# Reading a nanobody interface, side chain by side chain

A lone tyrosine, set among leucines in a helix, marks the site we are considering on the plasmid stabilization protein of Flavobacterium sp. That first helix also carries basic residues, while a second offers isoleucines, asparagines and glutamates. Nothing here rests on binding measurements: every structure and every effect is predicted.

The target: MEIIFMNSYLRALKKIKNADLILDLNKAIENVENAVTFSEILNVKKLSGFSNCYRIKVNNYRIGLVLDNNVITFVQFEHRKDIYKKFP

The starting nanobody: QVQLVESGGGSVQAGGSLRLSCAASGKTSRIKAMGWFRQAPGKEREGVAALNTGSGRTYYADSVKGRFTVSLDNAKNTVYLQMNSLKPEDTALYYCAASRYPVDDDLAISLFAYWGQGTQVTVSA

This is the structural model for those sequences.
Amino acid sequence: MEIIFMNSYLRALKKIKNADLILDLNKAIENVENAVTFSEILNVKKLSGFSNCYRIKVNNYRIGLVLDNNVITFVQFEHRKDIYKKFP
Amino acid sequence: QVQLVESGGGSVQAGGSLRLSCAASGKTSRIKAMGWFRQAPGKEREGVAALNTGSGRTYYADSVKGRFTVSLDNAKNTVYLQMNSLKPEDTALYYCAASRYPVDDDLAISLFAYWGQGTQVTVSA
């Protein structure tokens, strides 16, 4: 799968200091990088009310994703209570 | 996945120089940046220098600008840190790190997924 990391995602990631969260996030990204098809990606849910918007669960955090033409774009990373204020 | 092996640490008196090396192996095509972090006893791990493997752009912590140089040997997937004019405050465990992101101007620890075991640099007064 082709992957794009938006600056909004990178800015959110830079703020994270918790080592265990960083480790779990890296495992989740490796799952995406190694997936041949979108259906192979773990802990994914589609967001209701939005076209092609998904999230990946990482502990109490969420990665906001957009899928378009087999390209996965990482848009946001935020705590589960805050992610939907910023994503989509 | 990606393995990083550092070498070149040691002891030197203030004003001296050391060169650190870090060889990457495994799925190295996923590496978009390589860099160096350090941690002194009782302190937080801090970014020292990074290099974008595609563009060749480099970034340095203010405390090392003009004294340290990061470089890349693309053929060997090896990043180097040339450390000149060393000071006692440079004493730390130095870690090689690699990122899946094209890091140009930030040394945030969260951007780096792959880490070496560290090599000790000791600078005596």

Numbering runs sequentially along each chain, without an antibody scheme. In the starting model, the binder's CDR3 loop spans both helices, with Arg100 at target Glu33, Tyr101 at target Tyr9, and Ser110 and Leu111 at target Leu13. From CDR1, binder Arg30 also reaches target Glu33.

Each step alters the working design, meaning the best so far, and its replacements carry forward only if they improve on it.

## The first helix and the outlying binder loops

Would you rate Ser110Tyr, in CDR3, as positive, negative or null for affinity?

Prediction: most likely negative, and strongly so. Binder Ser110 donates a hydrogen bond to the backbone of target Leu13 and nestles against target Leu13 and Ile22. With tyrosine, no reliable bound arrangement emerges, which suggests that this corner has too little room for a ring.

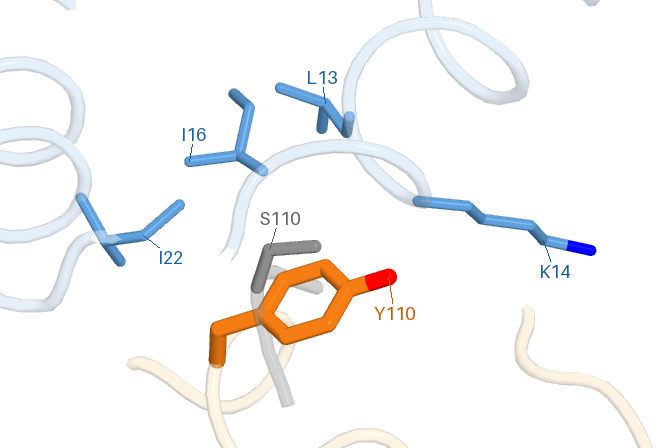
Ser110Tyr, with the old side chain gray, the new one orange, and target Leu13, Lys14, Ile16 and Ile22 blue. In every panel, a dashed line is a polar contact in that particular model; some don't hold up in repeat predictions, and the text doesn't count them.

How does Leu111Glu, one position along, stack up against the working design?

Prediction: far behind. The leucine lies across target Leu13 and Lys14, whereas glutamate keeps only the lysine. An acid beside a lysine sounds attractive, but the new salt bridge comes from binder Asp104. Uncovering the nonpolar target Leu13 is the likely cost.

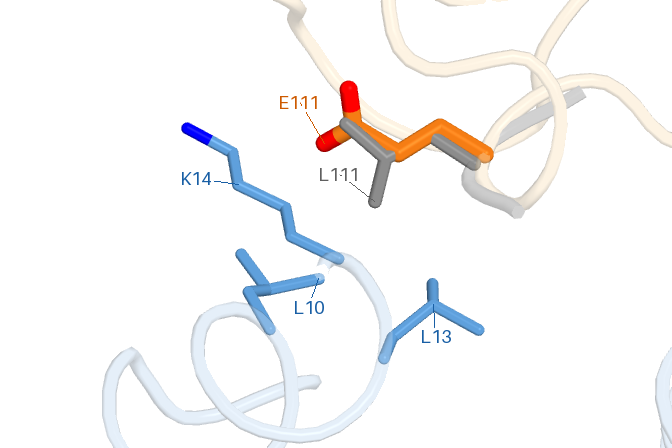
Leu111Glu beside target Leu10, Leu13 and Lys14.

Is Ala33Gly in CDR1, together with Arg57Lys in CDR2, an upgrade?

Prediction: more of a sidegrade. Neither position holds a lasting contact with the target before or after, so the starting sequence remains our working design.

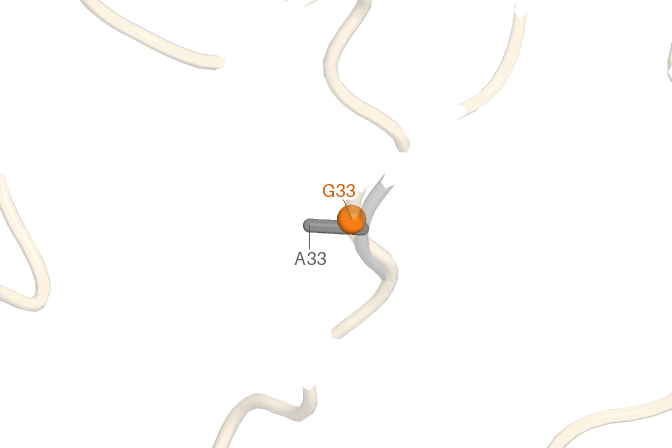
Ala33Gly, with no target residue near enough to draw.

Up, down or flat: where does binding go after Lys27Asn in CDR1 and Ser110Met?

Prediction: down. Methionine rests on target Lys14 and gives up the serine's backbone hydrogen bond, while binder position 27 loses only a faint touch on target Asn34. That makes methionine the likelier cause, though this step cannot separate the two.

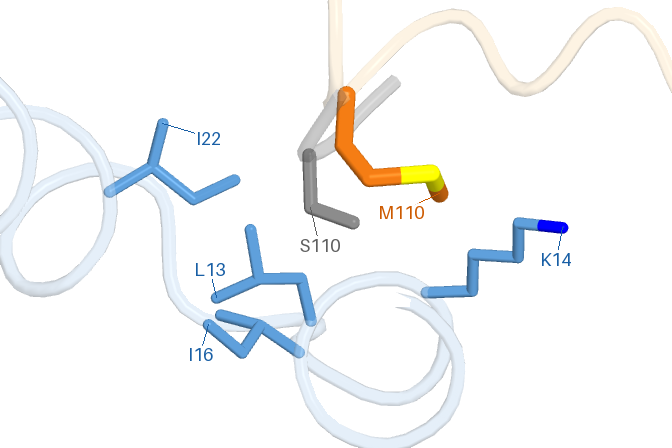
Ser110Met among target Leu13, Lys14, Ile16 and Ile22.

## Around target Glu33

Do Arg100Gly and Asp106Leu, both in CDR3, make a better or a worse binder?

Prediction: a much worse binder, with no dependable placement on the target. Binder Arg100 pairs with target Glu33, and binder Asp106 with target Lys14. Neither glycine nor leucine can form a salt bridge, so the loop presumably loses a tether to each helix.

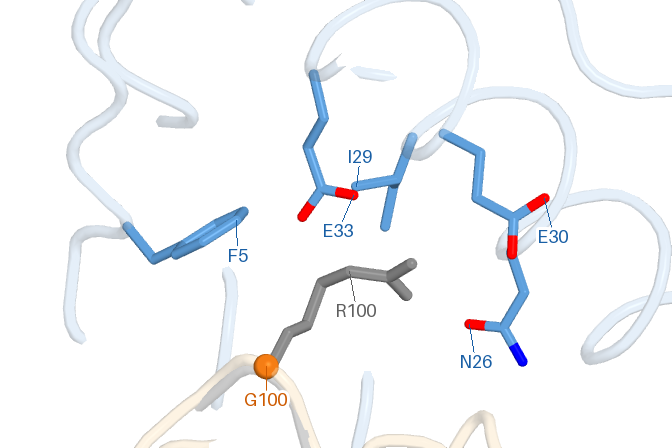
Arg100Gly laid onto the earlier design's pose, near target Phe5, Asn26, Ile29 and Glu33.

With Asn52Asp and Gly54Lys in CDR2, plus Arg100His, is binding tightened or loosened?

Prediction: tightened, by the look of it, and all three join the working design. Histidine stays against target Ile29 and Glu33, exchanging the arginine's salt bridge for a hydrogen bond. Binder Tyr101 now reaches target Ile29, and binder Asp104 pairs with target Lys14. A compact ring may let the loop settle better, but the CDR2 replacements could contribute even without steady contacts.

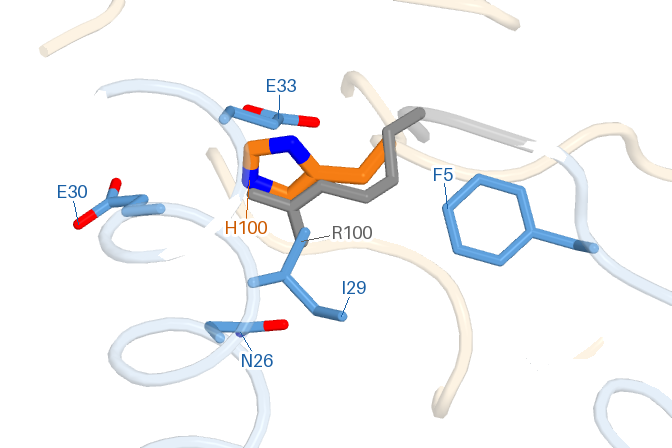
Arg100His facing target Phe5, Asn26, Ile29, Glu30 and Glu33.

Would you call Arg30Thr with Phe112Trp positive, negative or null for affinity?

Prediction: strongly negative, most likely. Binder Arg30 hydrogen-bonds to the backbone of target Met1 and Glu33. Threonine still touches the glutamate but makes neither bond, probably for lack of reach. Either ring at binder position 112 merely grazes target Asn26, so suspicion falls mainly on the threonine.

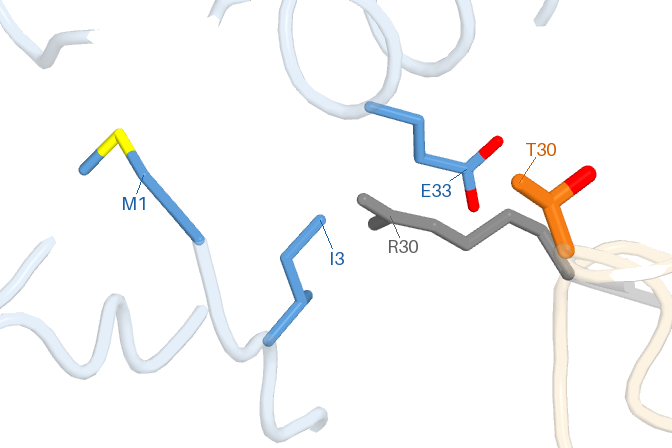
Arg30Thr near target Met1, Ile3 and Glu33.

## The far end of CDR3

How does a variant with Leu111Tyr and Ala113Gly compare with the working design?

Prediction: ahead of it, so both are kept. Tyrosine preserves the leucine's contacts with target Leu13 and Lys14, extends to target Leu10 and hydrogen-bonds to its backbone. Glycine eases off target Asn26, which binder Tyr114 now meets with a hydrogen bond. Either the added reach or the freed space could explain the gain.

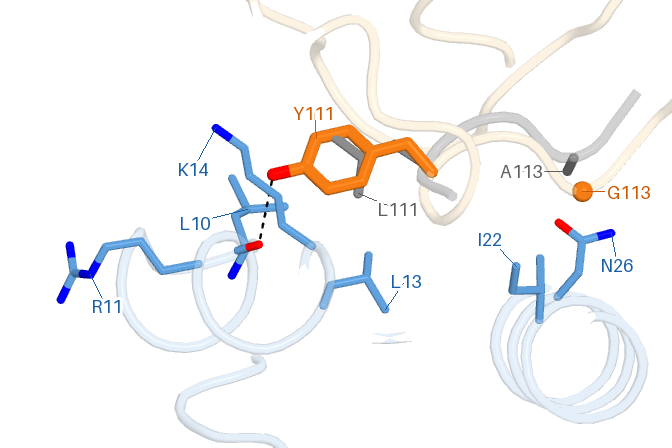
Leu111Tyr and Ala113Gly with target Leu10, Leu13, Lys14, Ile22 and Asn26.

Is Gly113Tyr with Tyr114Leu an upgrade?

Prediction: no, a large downgrade. Binder Tyr114 lies against target Asn26 and Glu30 and hydrogen-bonds to both, while leucine, with no polar group, loses hold of them. The new tyrosine at 113 does touch target Asn26, but apparently cannot compensate. Binder Arg30 and His100 also lose hydrogen bonds.

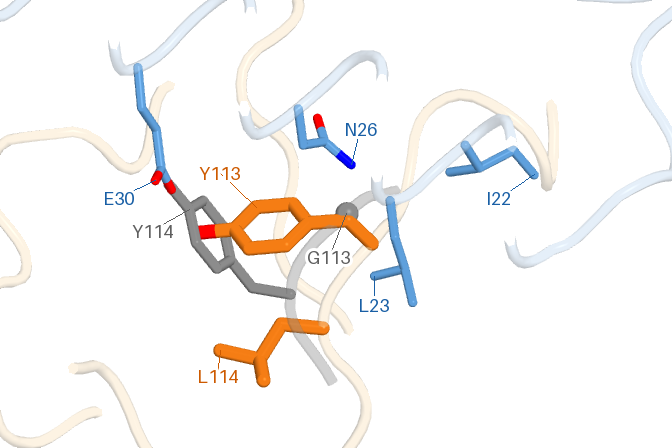
Gly113Tyr and Tyr114Leu along target Ile22, Leu23, Asn26 and Glu30.

Is binding up, down or flat after His100Arg, Tyr111Leu and Gly113Ala?

Prediction: far down. These restore the starting CDR3. Arginine forms salt bridges with target Glu30 and Glu33, but position 111 lets go of target Leu10, and binder Tyr114 no longer rests on target Glu30. The retained CDR2 replacements seem unable to sustain the gains alone.

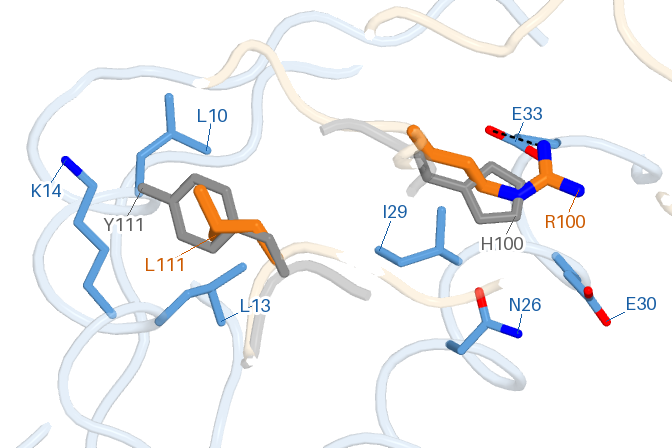
His100Arg and Tyr111Leu with target Leu10, Leu13, Lys14, Glu30 and Glu33.

Would you expect a better or a worse binder from Ile109Trp, Ser110Trp and Tyr114Asn?

Prediction: a far worse one, whose position on the target is uncertain. Binder Ile109 has no regular contact to lose, but Ser110 and Tyr114 both supply hydrogen bonds. Crowding at 110 and shortened reach at 114 are plausible causes.

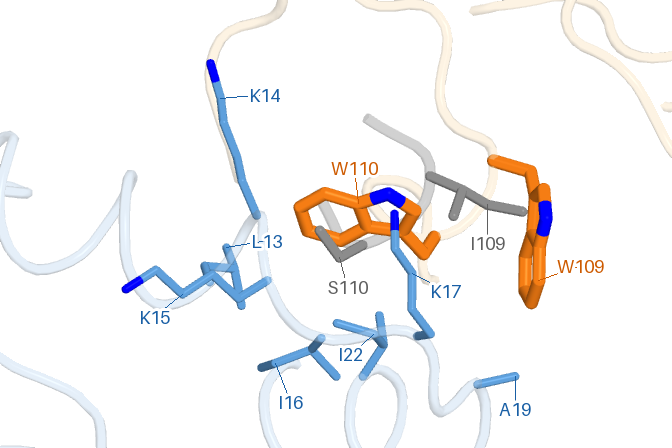
Ser110Trp and Ile109Trp near target Leu13, Lys14, Ile16, Lys17 and Ile22.

## The patch around target Tyr9 and Leu13

Does Tyr101His tighten or loosen binding?

Prediction: it appears to tighten it, and histidine enters the working design. The smaller ring keeps the contacts with target Phe5, Tyr9, Leu10 and Leu13, including the hydrogen bond to Tyr9, while giving up Ile29. Binder Lys32, Pro102 and Ser110 gain contact with target Phe5, Leu10 and Leu13, respectively. Perhaps less bulk lets these neighbours draw closer.

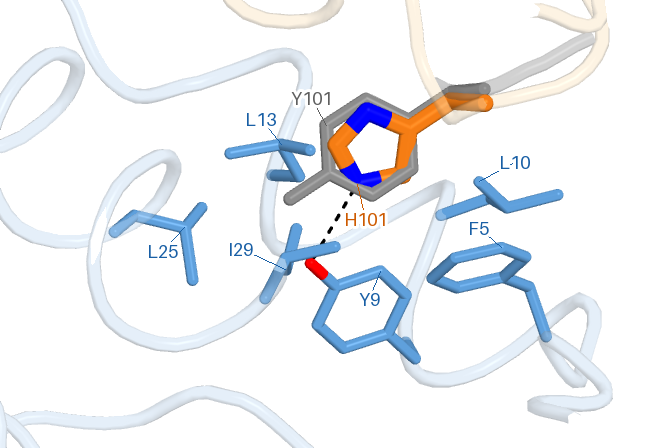
Tyr101His among target Phe5, Tyr9, Leu10, Leu13 and Ile29.

Are Arg30Asn, His100Asp and His101Arg together positive, negative or null for affinity?

Prediction: very negative, most likely, and no convincing complex forms. Asparagine may fall short of the target Met1 backbone, aspartate would face the like charge of target Glu33, and arginine would bring a charge into the largely nonpolar patch around target Tyr9. Any of these could be responsible.

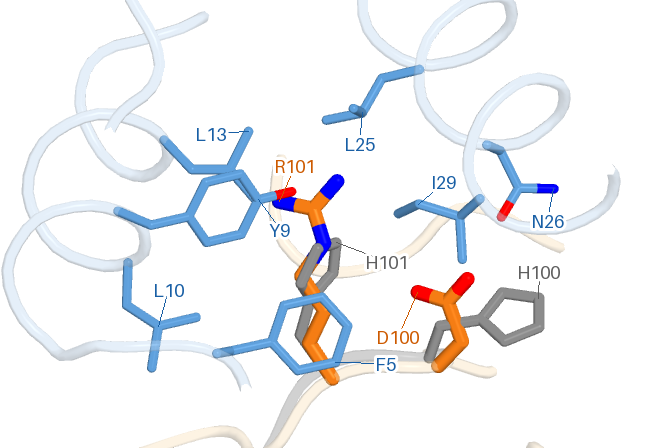
His101Arg and His100Asp laid onto the earlier design's pose, near target Phe5, Tyr9, Leu13 and Ile29.

Where do Ser110Leu, Tyr111His and Phe112Leu leave us relative to the working design?

Prediction: far behind. This stretch of CDR3 rearranges, with binder Leu112 taking over the serine's contacts on target Leu13, Ile16 and Ile22. Positions 110 and 111 largely disengage and lose their hydrogen bonds to the target backbone. Covering the same nonpolar surface is apparently not enough.

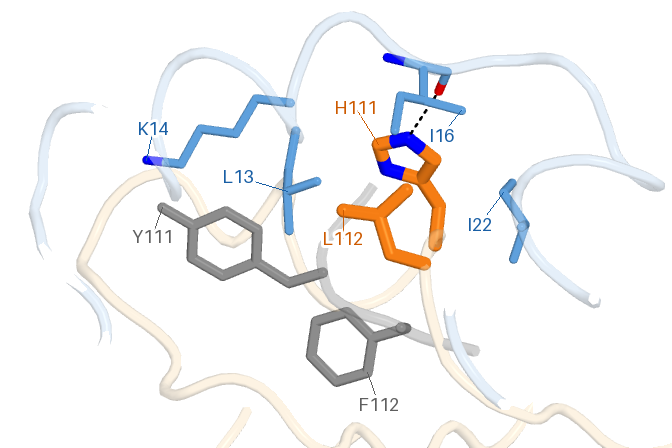
Tyr111His and Phe112Leu, with the old binder laid onto the new pose, beside target Leu13, Lys14, Ile16 and Ile22.

Does Pro102Ala, in CDR3, count as an upgrade?

Prediction: no, a steep downgrade. Proline leans on target Leu10, and alanine does not. Next door, binder His101 loses its hydrogen bond to target Tyr9. Because proline restricts the backbone, it may serve both as a contact and as a brace that aims the histidine.

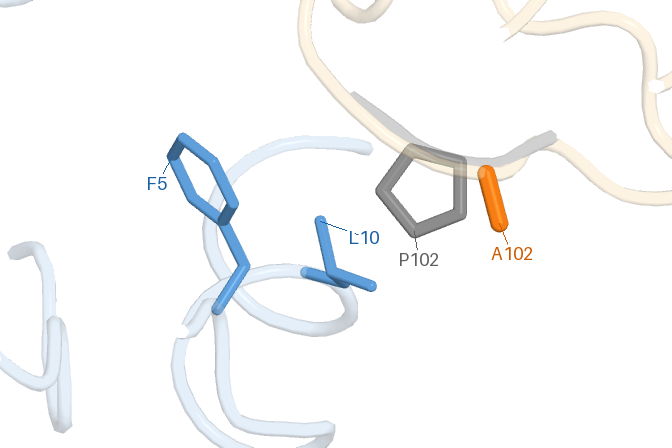
Pro102Ala next to target Phe5 and Leu10.

Up, down or flat: what does Ser110His do to binding?

Prediction: sharply down. Histidine hydrogen-bonds to the backbone of target Lys14 and Ile16, but abandons target Ile22 and the serine's bond to target Leu13. Binder Tyr111 also loses its bond to target Leu10. Every larger residue tried at 110 belongs to a losing variant, consistent with a niche sized for serine.

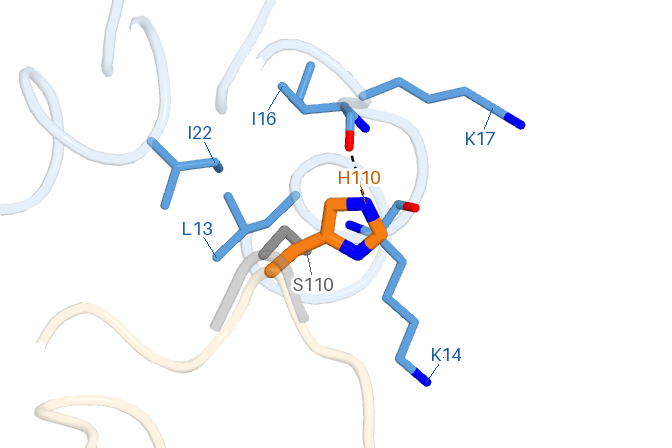
Ser110His among target Leu13, Lys14, Ile16 and Ile22.

Do His100Arg, His101Gln and Gly113Ala turn this into a better or a worse binder?

Prediction: a much worse binder. Arginine leaves target Ile29 and Glu33 for Asn26 and Glu30. Glutamine keeps the bond to target Tyr9 but loses Leu10, and alanine presses on target Ile22, Leu23 and Asn26. Despite new salt bridges, binder Ser110 loses packing, suggesting that the loop sits less well.

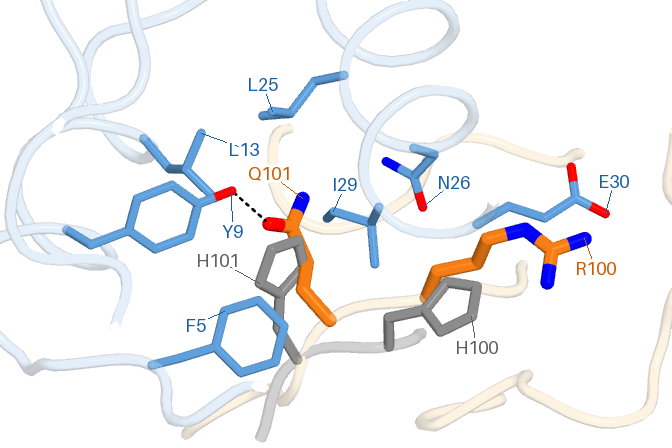
His101Gln and His100Arg with target Phe5, Tyr9, Leu13, Asn26, Ile29 and Glu30.

With His101Phe, is the hold on the target tightened or loosened?

Prediction: greatly loosened, it seems. Phenylalanine covers the same patch and adds target Ile29, but cannot hydrogen-bond to target Tyr9. Binder Lys32 and Pro102 also lose their contacts. Since tyrosine and histidine both make that bond, this position appears to favor a ring with a polar atom.

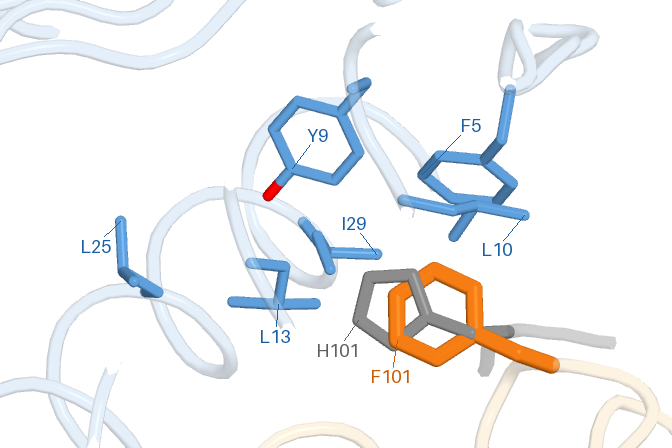
His101Phe among target Phe5, Tyr9, Leu10, Leu13 and Ile29.

## The charged rim

How would you rate Lys27Asn, Lys32Pro and Asp104Ser for affinity: positive, negative or null?

Prediction: most likely a large negative. Binder position 27 shifts its hydrogen bond from target Asn34 to Glu30. Proline loses the lysine's contact with target Phe5 and may distort CDR1, while serine gives up the salt bridge to target Lys14. We cannot divide the cost among them.

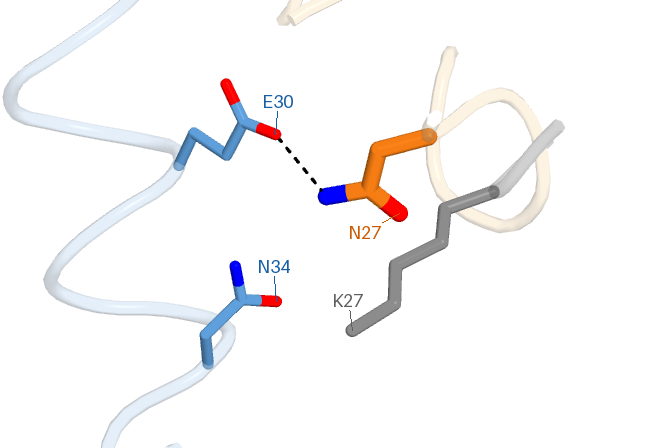
Lys27Asn beside target Glu30 and Asn34.

## The whole interface

The best design carries Asn52Asp, Gly54Lys, Arg100His, Tyr101His, Leu111Tyr and Ala113Gly. It is predicted to bind far better than the start, and its interface is modelled with confidence.

Its sequence: QVQLVESGGGSVQAGGSLRLSCAASGKTSRIKAMGWFRQAPGKEREGVAALDTKSGRTYYADSVKGRFTVSLDNAKNTVYLQMNSLKPEDTALYYCAASHHPVDDDLAISYFGYWGQGTQVTVSA

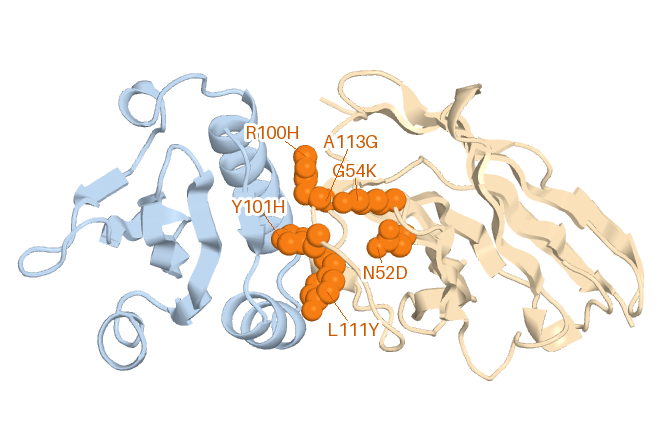
The final complex, with the target pale blue, the binder pale orange and the side chains that differ from the start as orange spheres.

So what does this target want? At the centre, the predictions favor compact polar rings: binder His101 bonding to target Tyr9, supported by Pro102, and binder His100 against target Ile29 and Glu33. Along the first helix, they favor a small hydroxyl at binder position 110 and a tyrosine at 111, both bonding to the target backbone. Against the second, they favor binder Gly113 beside Tyr114. At the rim, they favor keeping the long binder Arg30, along with Asp104 and Asp106 facing target Lys14.

Single replacements support the preferences at binder positions 101, 102 and 110, and the need for nonpolar surface at 111; the rest is inferred from combined changes. The predictions argue against bulk at 110, an acid at 111, a purely nonpolar ring at 101 and removing the proline at 102. They also caution against counting on new salt bridges or hydrogen bonds when the existing fit is disturbed to make them.